# Redesigning a minibinder against creatinine amidohydrolase from Clostridia

Target sequence: MRNLFYQNWTTASRNIRESEGVLLTLGSVEEHGLHLPLGTDTILAHAFAQEICEREDMYYYPCITYGQVWSAREFESTISISPACLENYCLQAVESVMRASPRRIILYSFHNGNHKVIEEVLRTLADRGTGDHVYHMKAAGIEKKAGHILTTPLWNGSVWHAGELETSLMLYVKEELVDMKAVTTEFPPVPLLYGKKPVPWRTFIESGAFGDASAATAEKGRELFELICRELQEQIRCIKEGENYERN

Starting binder: GEEQEEADFANFQQLAREWFDMKGGATEEQIQEFLRQARQAFKDNAGLPVYERYRKLFAMQIQYFKEHGIN

Here is the predicted structure of the unmutated complex.
Amino acid sequence: MRNLFYQNWTTASRNIRESEGVLLTLGSVEEHGLHLPLGTDTILAHAFAQEICEREDMYYYPCITYGQVWSAREFESTISISPACLENYCLQAVESVMRASPRRIILYSFHNGNHKVIEEVLRTLADRGTGDHVYHMKAAGIEKKAGHILTTPLWNGSVWHAGELETSLMLYVKEELVDMKAVTTEFPPVPLLYGKKPVPWRTFIESGAFGDASAATAEKGRELFELICRELQEQIRCIKEGENYERN
Amino acid sequence: GEEQEEADFANFQQLAREWFDMKGGATEEQIQEFLRQARQAFKDNAGLPVYERYRKLFAMQIQYFKEHGIN
Repeated sequence: MRNLFYQNWTTASRNIRESEGVLLTLGSVEEHGLHLPLGTDTILAHAFAQEICEREDMYYYPCITYGQVWSAREFESTISISPACLENYCLQAVESVMRASPRRIILYSFHNGNHKVIEEVLRTLADRGTGDHVYHMKAAGIEKKAGHILTTPLWNGSVWHAGELETSLMLYVKEELVDMKAVTTEFPPVPLLYGKKPVPWRTFIESGAFGDASAATAEKGRELFELICRELQEQIRCIKEGENYERN
Repeated sequence: GEEQEEADFANFQQLAREWFDMKGGATEEQIQEFLRQARQAFKDNAGLPVYERYRKLFAMQIQYFKEHGIN
């Protein structure tokens, strides 16, 4: 069992010290169309944490569930935490974990809205001289690398929110929470100012889901899950290689 | 109407170009060839809901990728 949440403090402390490190994940509570639960980002972050920690001899804490959700915050039931508040929360969590002397602490967010906040946490730790073995990992380039798996386009060339990609992952990870009878297909025209300034999603997408989720399958989900795991493992390999280079 | 029909196809055209760009390797000539075929197919499916017409065009584009070695 790699989930620290279910261990007493002495067992957890020993596991942390004797392992390759600790994974802290971030998610969100965010609308995901009519067919996926508010917890989709958190559920997926947890599923990746469980698998990656098993493969890499690491341990993970419970996901930091409330994230930064500017674009979708006007959909009812979505919860968005300000970047400043989330940064302070994450910073305190990381500093608390440091007291267990882990070999490394890796931050991972499935939800894209948290990435800039994680970057600021790392800069703050660097400024304090305490972040030497604290890292941010991402599954880079998934939009392009998933192209041989997906059979529908991404909205605006990059957005997969509640579409084929994310729905496929959820069909693989937590099928019982997916309502495929409620899937939508929505490809709104790109607002003229999109990419020039922030545009709230509530103003131009009705369902809250981008793309064609009806094309999602559990088998596509399995392939996407493995692809992302391999990318995350490559990130961990690079981190370890970088540490060895700095020592030598 | 005719204005909405053109707007709906223009939206598809943007999606299709973004998809070619994501894959890479398509020439402008190939993109224009596909878009001519797509426009005709879009007209042939008049009367269906717009996103059902789009799904048919997505399937055509997948086939175009396969036939032309676009990864």

No measurements enter this account; every structure and every effect on binding is a computed prediction.

## Step 1: W19Q

W19, on the binder's first helix, lies against the target loop residues T151, T152 and P153. Due to W19Q, the predicted interaction is severely undermined, and the starting design remains the running best. The variant cannot be placed reliably on the target, probably because a flexible amide is a poor substitute for a broad aromatic face.

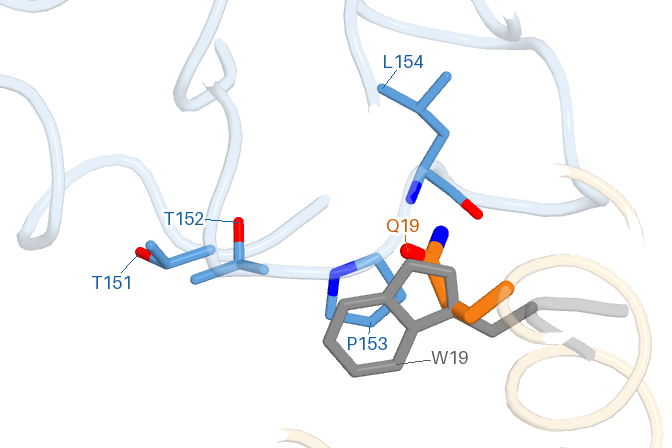
W19Q beside target T151, T152, P153 and L154, with the old side chain gray, the new one orange and target residues blue. In every panel, a dashed line is a polar contact in that particular model; the text counts only contacts that most of the models share.

## Step 2: M22E

A turn further along, binder M22 rests against the target's helical E143 and K144. The prediction marks M22E as strongly affinity-reducing, and it is dropped. No dependable binding mode emerges. Glutamate could in principle pair with K144, but it would also bring a negative charge close to E143 and give up methionine's nonpolar surface.

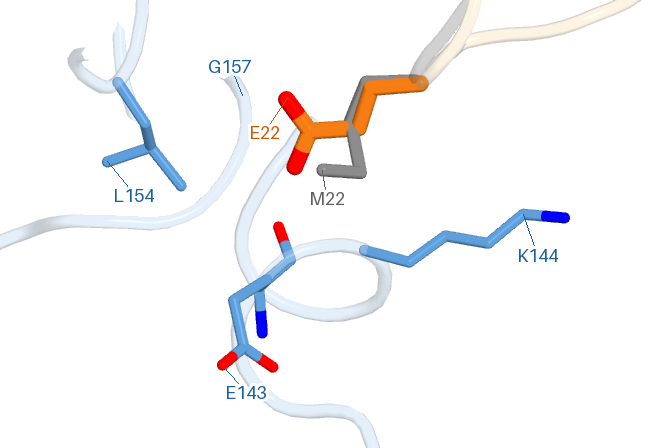
M22E, overlaid on the earlier pose, with target E143, K144, L154 and G157.

## Step 3: E18P/R55E

Binder E18 touches target N156 and hydrogen-bonds to the G157 backbone. R55, on the binder's third helix, hydrogen-bonds to target T185 and lies against D212. With E18P/R55E introduced, predicted affinity falls sharply, and neither change is kept. The pose becomes uncertain. Proline may disrupt the first helix and glutamate may repel D212, but the two effects cannot be separated.

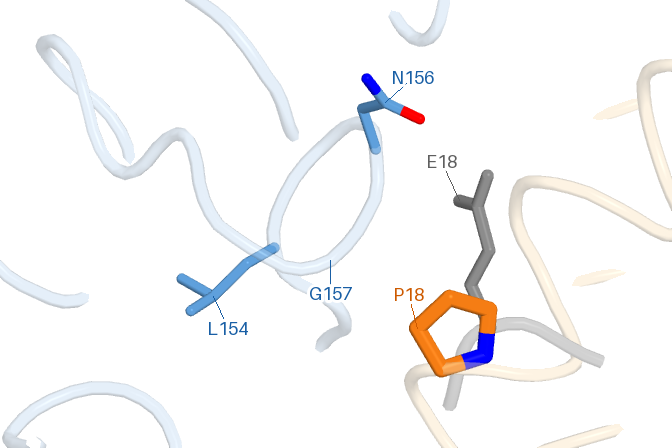
E18P with target L154, N156 and G157.

## Step 4: W19Y

Here tyrosine replaces the binder tryptophan covering target T151, T152 and P153. The modelled outcome of W19Y is a greatly destabilized complex, so tryptophan stays. With no trustworthy pose to inspect, I can only infer that aromaticity is not enough, and that the hydroxyl may land where it has no partner.

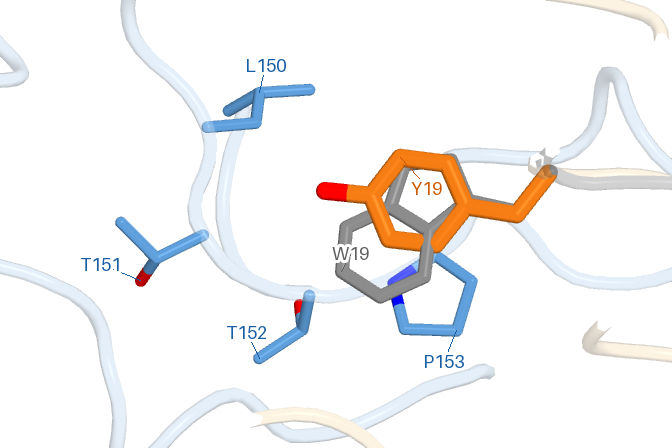
W19Y, overlaid on the earlier pose, with target L150, T151, T152 and P153.

## Step 5: R55H

Binder R55, which bonds to target T185 and contacts D212, becomes histidine. Due to R55H, the computed interaction is weakened, and the change is set aside. H55 touches and hydrogen-bonds to both target residues, so its contacts do not explain the loss. Charge might, since histidine is mostly neutral and would complement D212 less well.

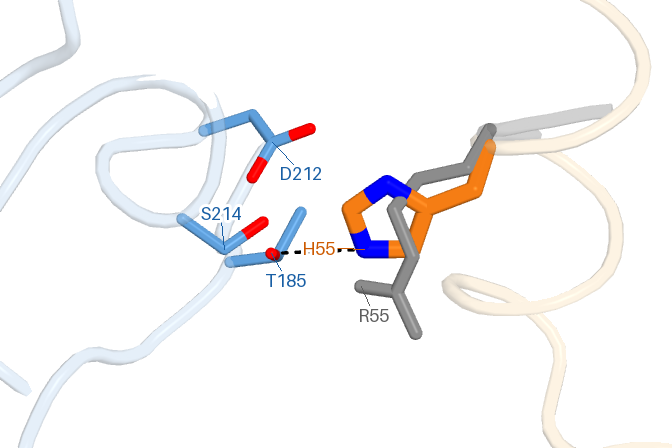
R55H with target T185, D212 and S214.

## Step 6: Y51F

Y51, on the binder's third helix, lies along target T185, E186 and F187 and hydrogen-bonds to the F187 backbone. Y51F is predicted to be strongly affinity-reducing and is discarded. The binder no longer settles into a credible pose. Only the hydroxyl has gone, which suggests that this stretch of target backbone prefers a polar partner.

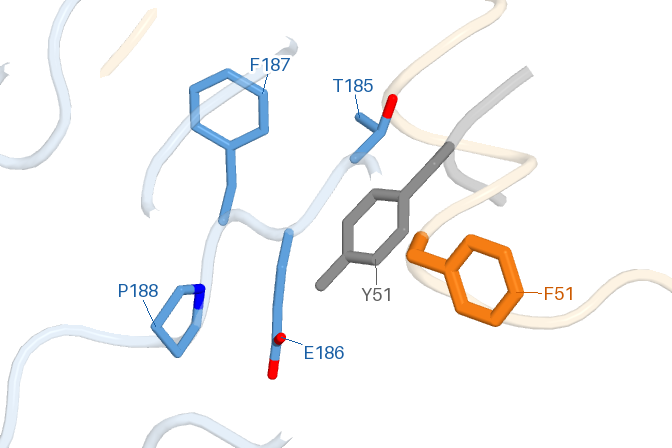
Y51F with target T185, E186, F187 and P188.

## Step 7: E18F

Phenylalanine replaces binder E18, which contacts target N156 and bonds to the G157 backbone. With E18F introduced, predicted affinity holds about steady, and the running best is unchanged. F18 leans on N156 and G157 without the hydrogen bond. Either that bond is worth little or the ring's packing compensates for it.

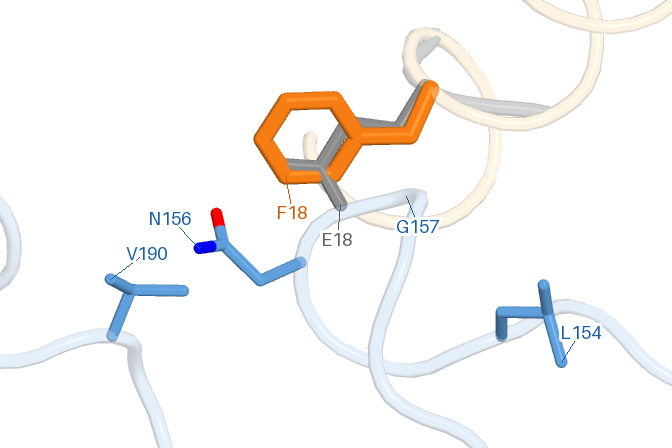
E18F with target L154, N156, G157 and V190.

## Step 8: R55K

Lysine takes the place of binder R55, between target T185 and D212. In the model, R55K stabilizes the complex, and this variant becomes the running best. K55 touches both residues and now hydrogen-bonds to S214, at the start of a nearby stretch of target. Lysine keeps the positive charge near D212, and its compact tip may fit among these polar groups better than a guanidinium.

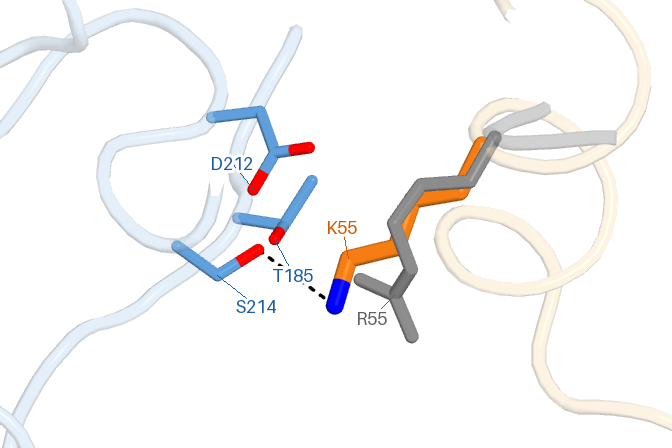
R55K with target T185, D212 and S214.

## Step 9: W19F

Binder W19, over target T151, T152 and P153, now becomes phenylalanine. Due to W19F, the predicted interaction is hardly disturbed, and the running best keeps tryptophan. F19 covers the same residues. Binder M22 shifts from target E143 and K144 to G147, L150 and L154, and binder Y51 loses its bond to the F187 backbone. Set beside glutamine and tyrosine, this suggests that the loop favors a hydrophobic ring without a polar tip.

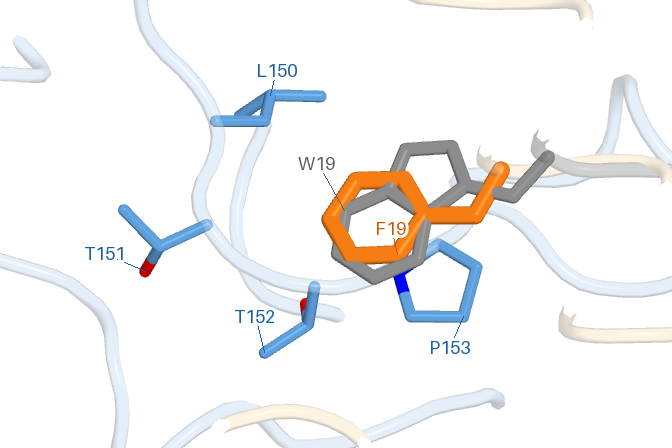
W19F with target L150, T151, T152 and P153.

## Step 10: Y51Q

Glutamine replaces binder Y51, which runs along target T185 to F187 and bonds to the F187 backbone. Y51Q comes out as roughly affinity-neutral in the prediction and is not adopted. Q51 preserves those contacts and the bond, though binder K55 slips off T185. The ring thus seems dispensable, and a polar tip more important. Since step 9 loses the bond without penalty, that single bond is unlikely to be the whole explanation.

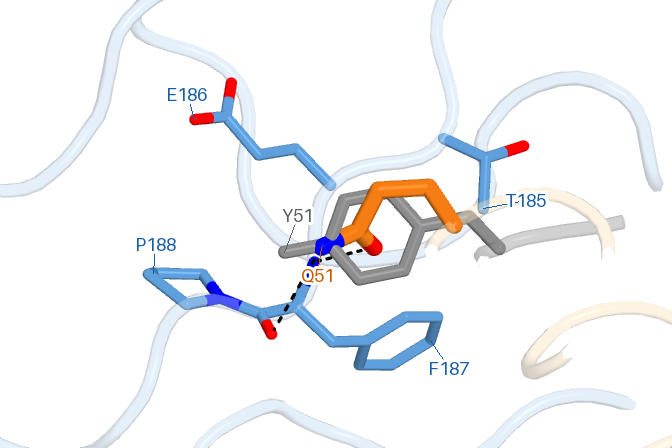
Y51Q with target T185, E186, F187 and P188.

## Step 11: D21E

D21, on the binder's first helix, has no persistent contact with the target. With D21E introduced, computed affinity stays about level, and aspartate is retained. E21 does not engage the target either, so an extra methylene with the same charge presumably has little to alter.

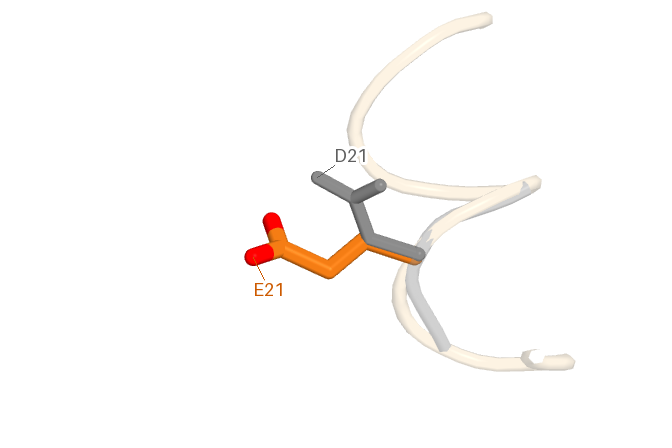
D21E, with no target residue close enough to draw.

## Step 12: K55N

Binder K55 touches target T185 and D212 and hydrogen-bonds to S214. K55N is expected to destabilize the complex badly, so lysine stays. No convincing pose is found. Asparagine can hydrogen-bond, but it lacks both the reach and the positive charge that this site appears to reward.

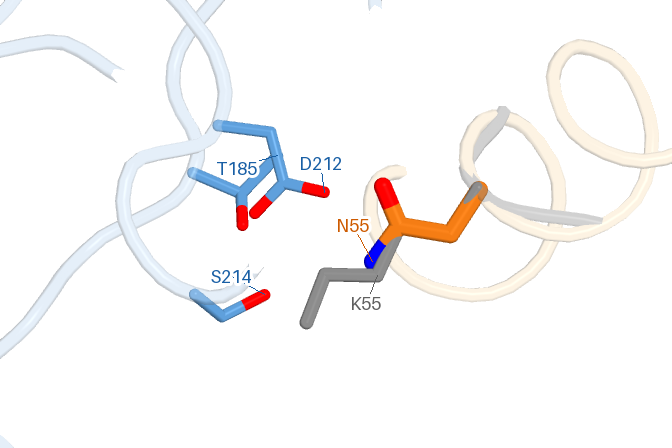
K55N, overlaid on the earlier pose, with target T185, D212 and S214.

## Step 13: E18D

In the running best, binder E18 touches target N156 and G157 and bonds to the G157 backbone. Due to E18D, the predicted interaction is reinforced, and the change is carried forward alongside R55K. D18 keeps only the contact with G157, while binder F58 picks up target T152. The shorter side chain may let the binder seat differently, but the contacts offer no clear reason for the gain.

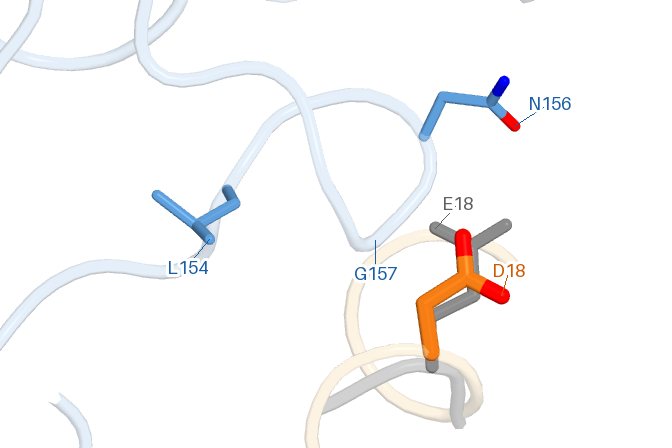
E18D with target L154, N156 and G157.

## Step 14: F58W

F58, on the binder's third helix, bridges two target loops, touching T152 and P153 on one and F187 on the other. F58W is modelled as strongly affinity-reducing and is rejected. W58 keeps P153 and F187 but trades T152 for T185. Binder Y54 loses target F187, and binder K55 loses both D212 and its bond to S214. The larger ring probably pushes these neighbors away from the target.

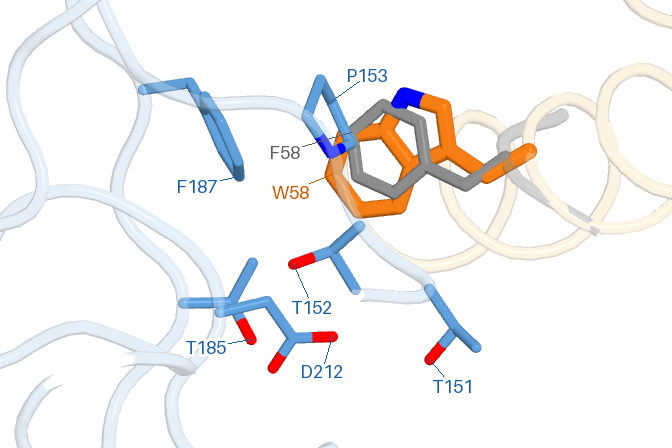
F58W with target T151, T152, P153, T185, F187 and D212.

## Step 15: W19Y/M22K

Binder W19 covers target T151 to P153, and M22 lies against target E143 and K144. With W19Y/M22K introduced, predicted affinity drops steeply, and the running best stands. The placement of the binder is again unreliable. W19Y alone is similarly damaging in step 4 and could account for this, so we learn little about lysine at 22.

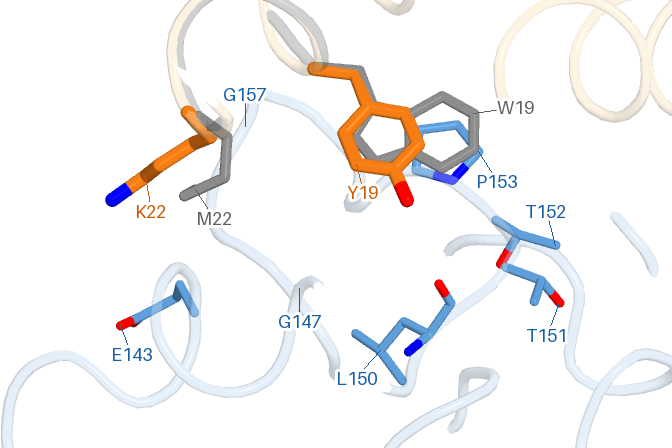
W19Y/M22K, overlaid on the earlier pose, with target E143, G147, L150, T151, T152, P153 and G157.

## Step 16: Y51N/I62H

Binder Y51 contacts target T185 to F187 and bonds to the F187 backbone, while I62, further along the third helix, touches target T151. The computed outcome of Y51N/I62H is a more stable complex, and both changes join the running best.

N51 keeps the backbone bond and still touches T185 and E186, but no longer leans on F187. H62 stays against T151. Elsewhere, binder L15 gains target W155, while binder K55 lets go of T185 and F58 of T152. An amide at 51 fits the apparent preference for a polar tip, but neither change is tested alone, so the credit belongs to the pair.

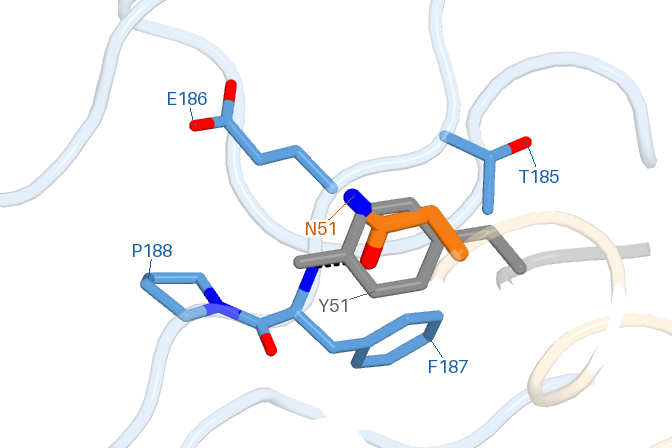
Y51N with target T185, E186, F187 and P188.

## Step 17: H62N

Binder H62, resting against target T151, becomes asparagine. Due to H62N, the predicted interaction is undermined, and histidine is kept. N62 still touches T151 and even adds a hydrogen bond to its backbone. The contacts do not explain the loss, though the smaller side chain may cover the threonine less well.

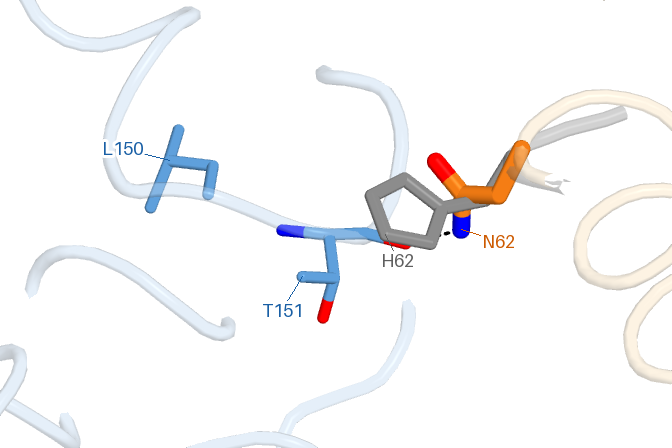
H62N with target L150 and T151.

## Step 18: K55Y

Binder K55 now contacts target D212 and hydrogen-bonds to S214. The prediction labels K55Y strongly affinity-reducing, and it is not kept. Y55 touches T185, F187 and D212 but makes no bond to S214. On the first helix, binder N11 moves its backbone bond from target F187 to V190, L15 loses target W155 and F187, and M22 gains target G147. The bulky, uncharged ring probably shifts the binder while also giving up the attraction to D212.

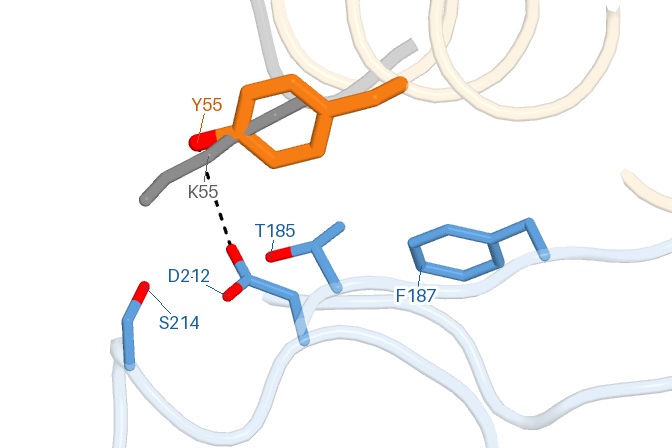
K55Y with target T185, F187, D212 and S214.

## The overall best design

The best design is that of step 16, carrying E18D/Y51N/R55K/I62H. It is predicted to bind far better than the starting design, and its interface is modelled with confidence.

Final binder: GEEQEEADFANFQQLARDWFDMKGGATEEQIQEFLRQARQAFKDNAGLPVNERYKKLFAMQHQYFKEHGIN

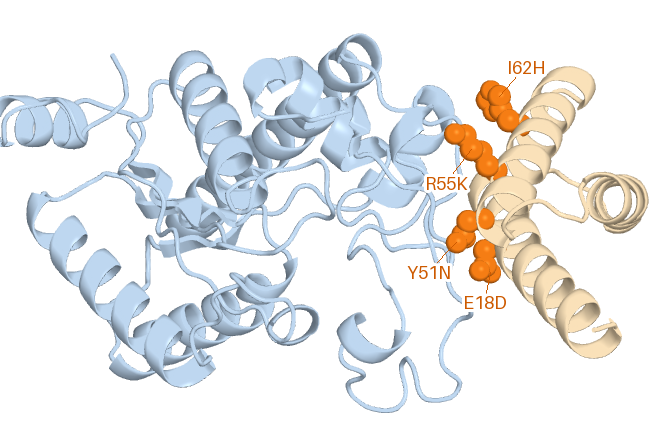
The final complex, with the target pale blue, the binder pale orange and side chains that differ from the start as orange spheres.

## What this target wants from a binder

The predictions favor hydrophobic rings from the binder's first and third helices against the target's loops. Position 19, over target T151 to P153, takes tryptophan or phenylalanine, but not tyrosine or glutamine. Position 58, between target P153 and F187, does much better as phenylalanine than as the bulkier tryptophan. Beside target E143 and K144, the predictions favor keeping methionine at 22 and avoiding glutamate.

The polar positions are also selective. Binder position 51 favors a side chain able to hydrogen-bond to the target's F187 backbone: tyrosine, glutamine or, as tested with H62, asparagine. Phenylalanine is best avoided there. Position 55 favors a long, positive side chain near target D212, with lysine ahead of arginine, and histidine, asparagine and tyrosine all poorer.

At binder position 62, histidine is preferred to asparagine against target T151. Position 18 is more forgiving, with aspartate the best tried, and 21 seems to matter little. Binder N11, L15 and Y54, around target F187, and K23, bonded to the target's G147 backbone, also support the modelled interface, but their preferences are untested. Finally, an extra hydrogen bond does not guarantee stronger predicted binding; size, charge and the effect on neighboring contacts appear to count at least as much.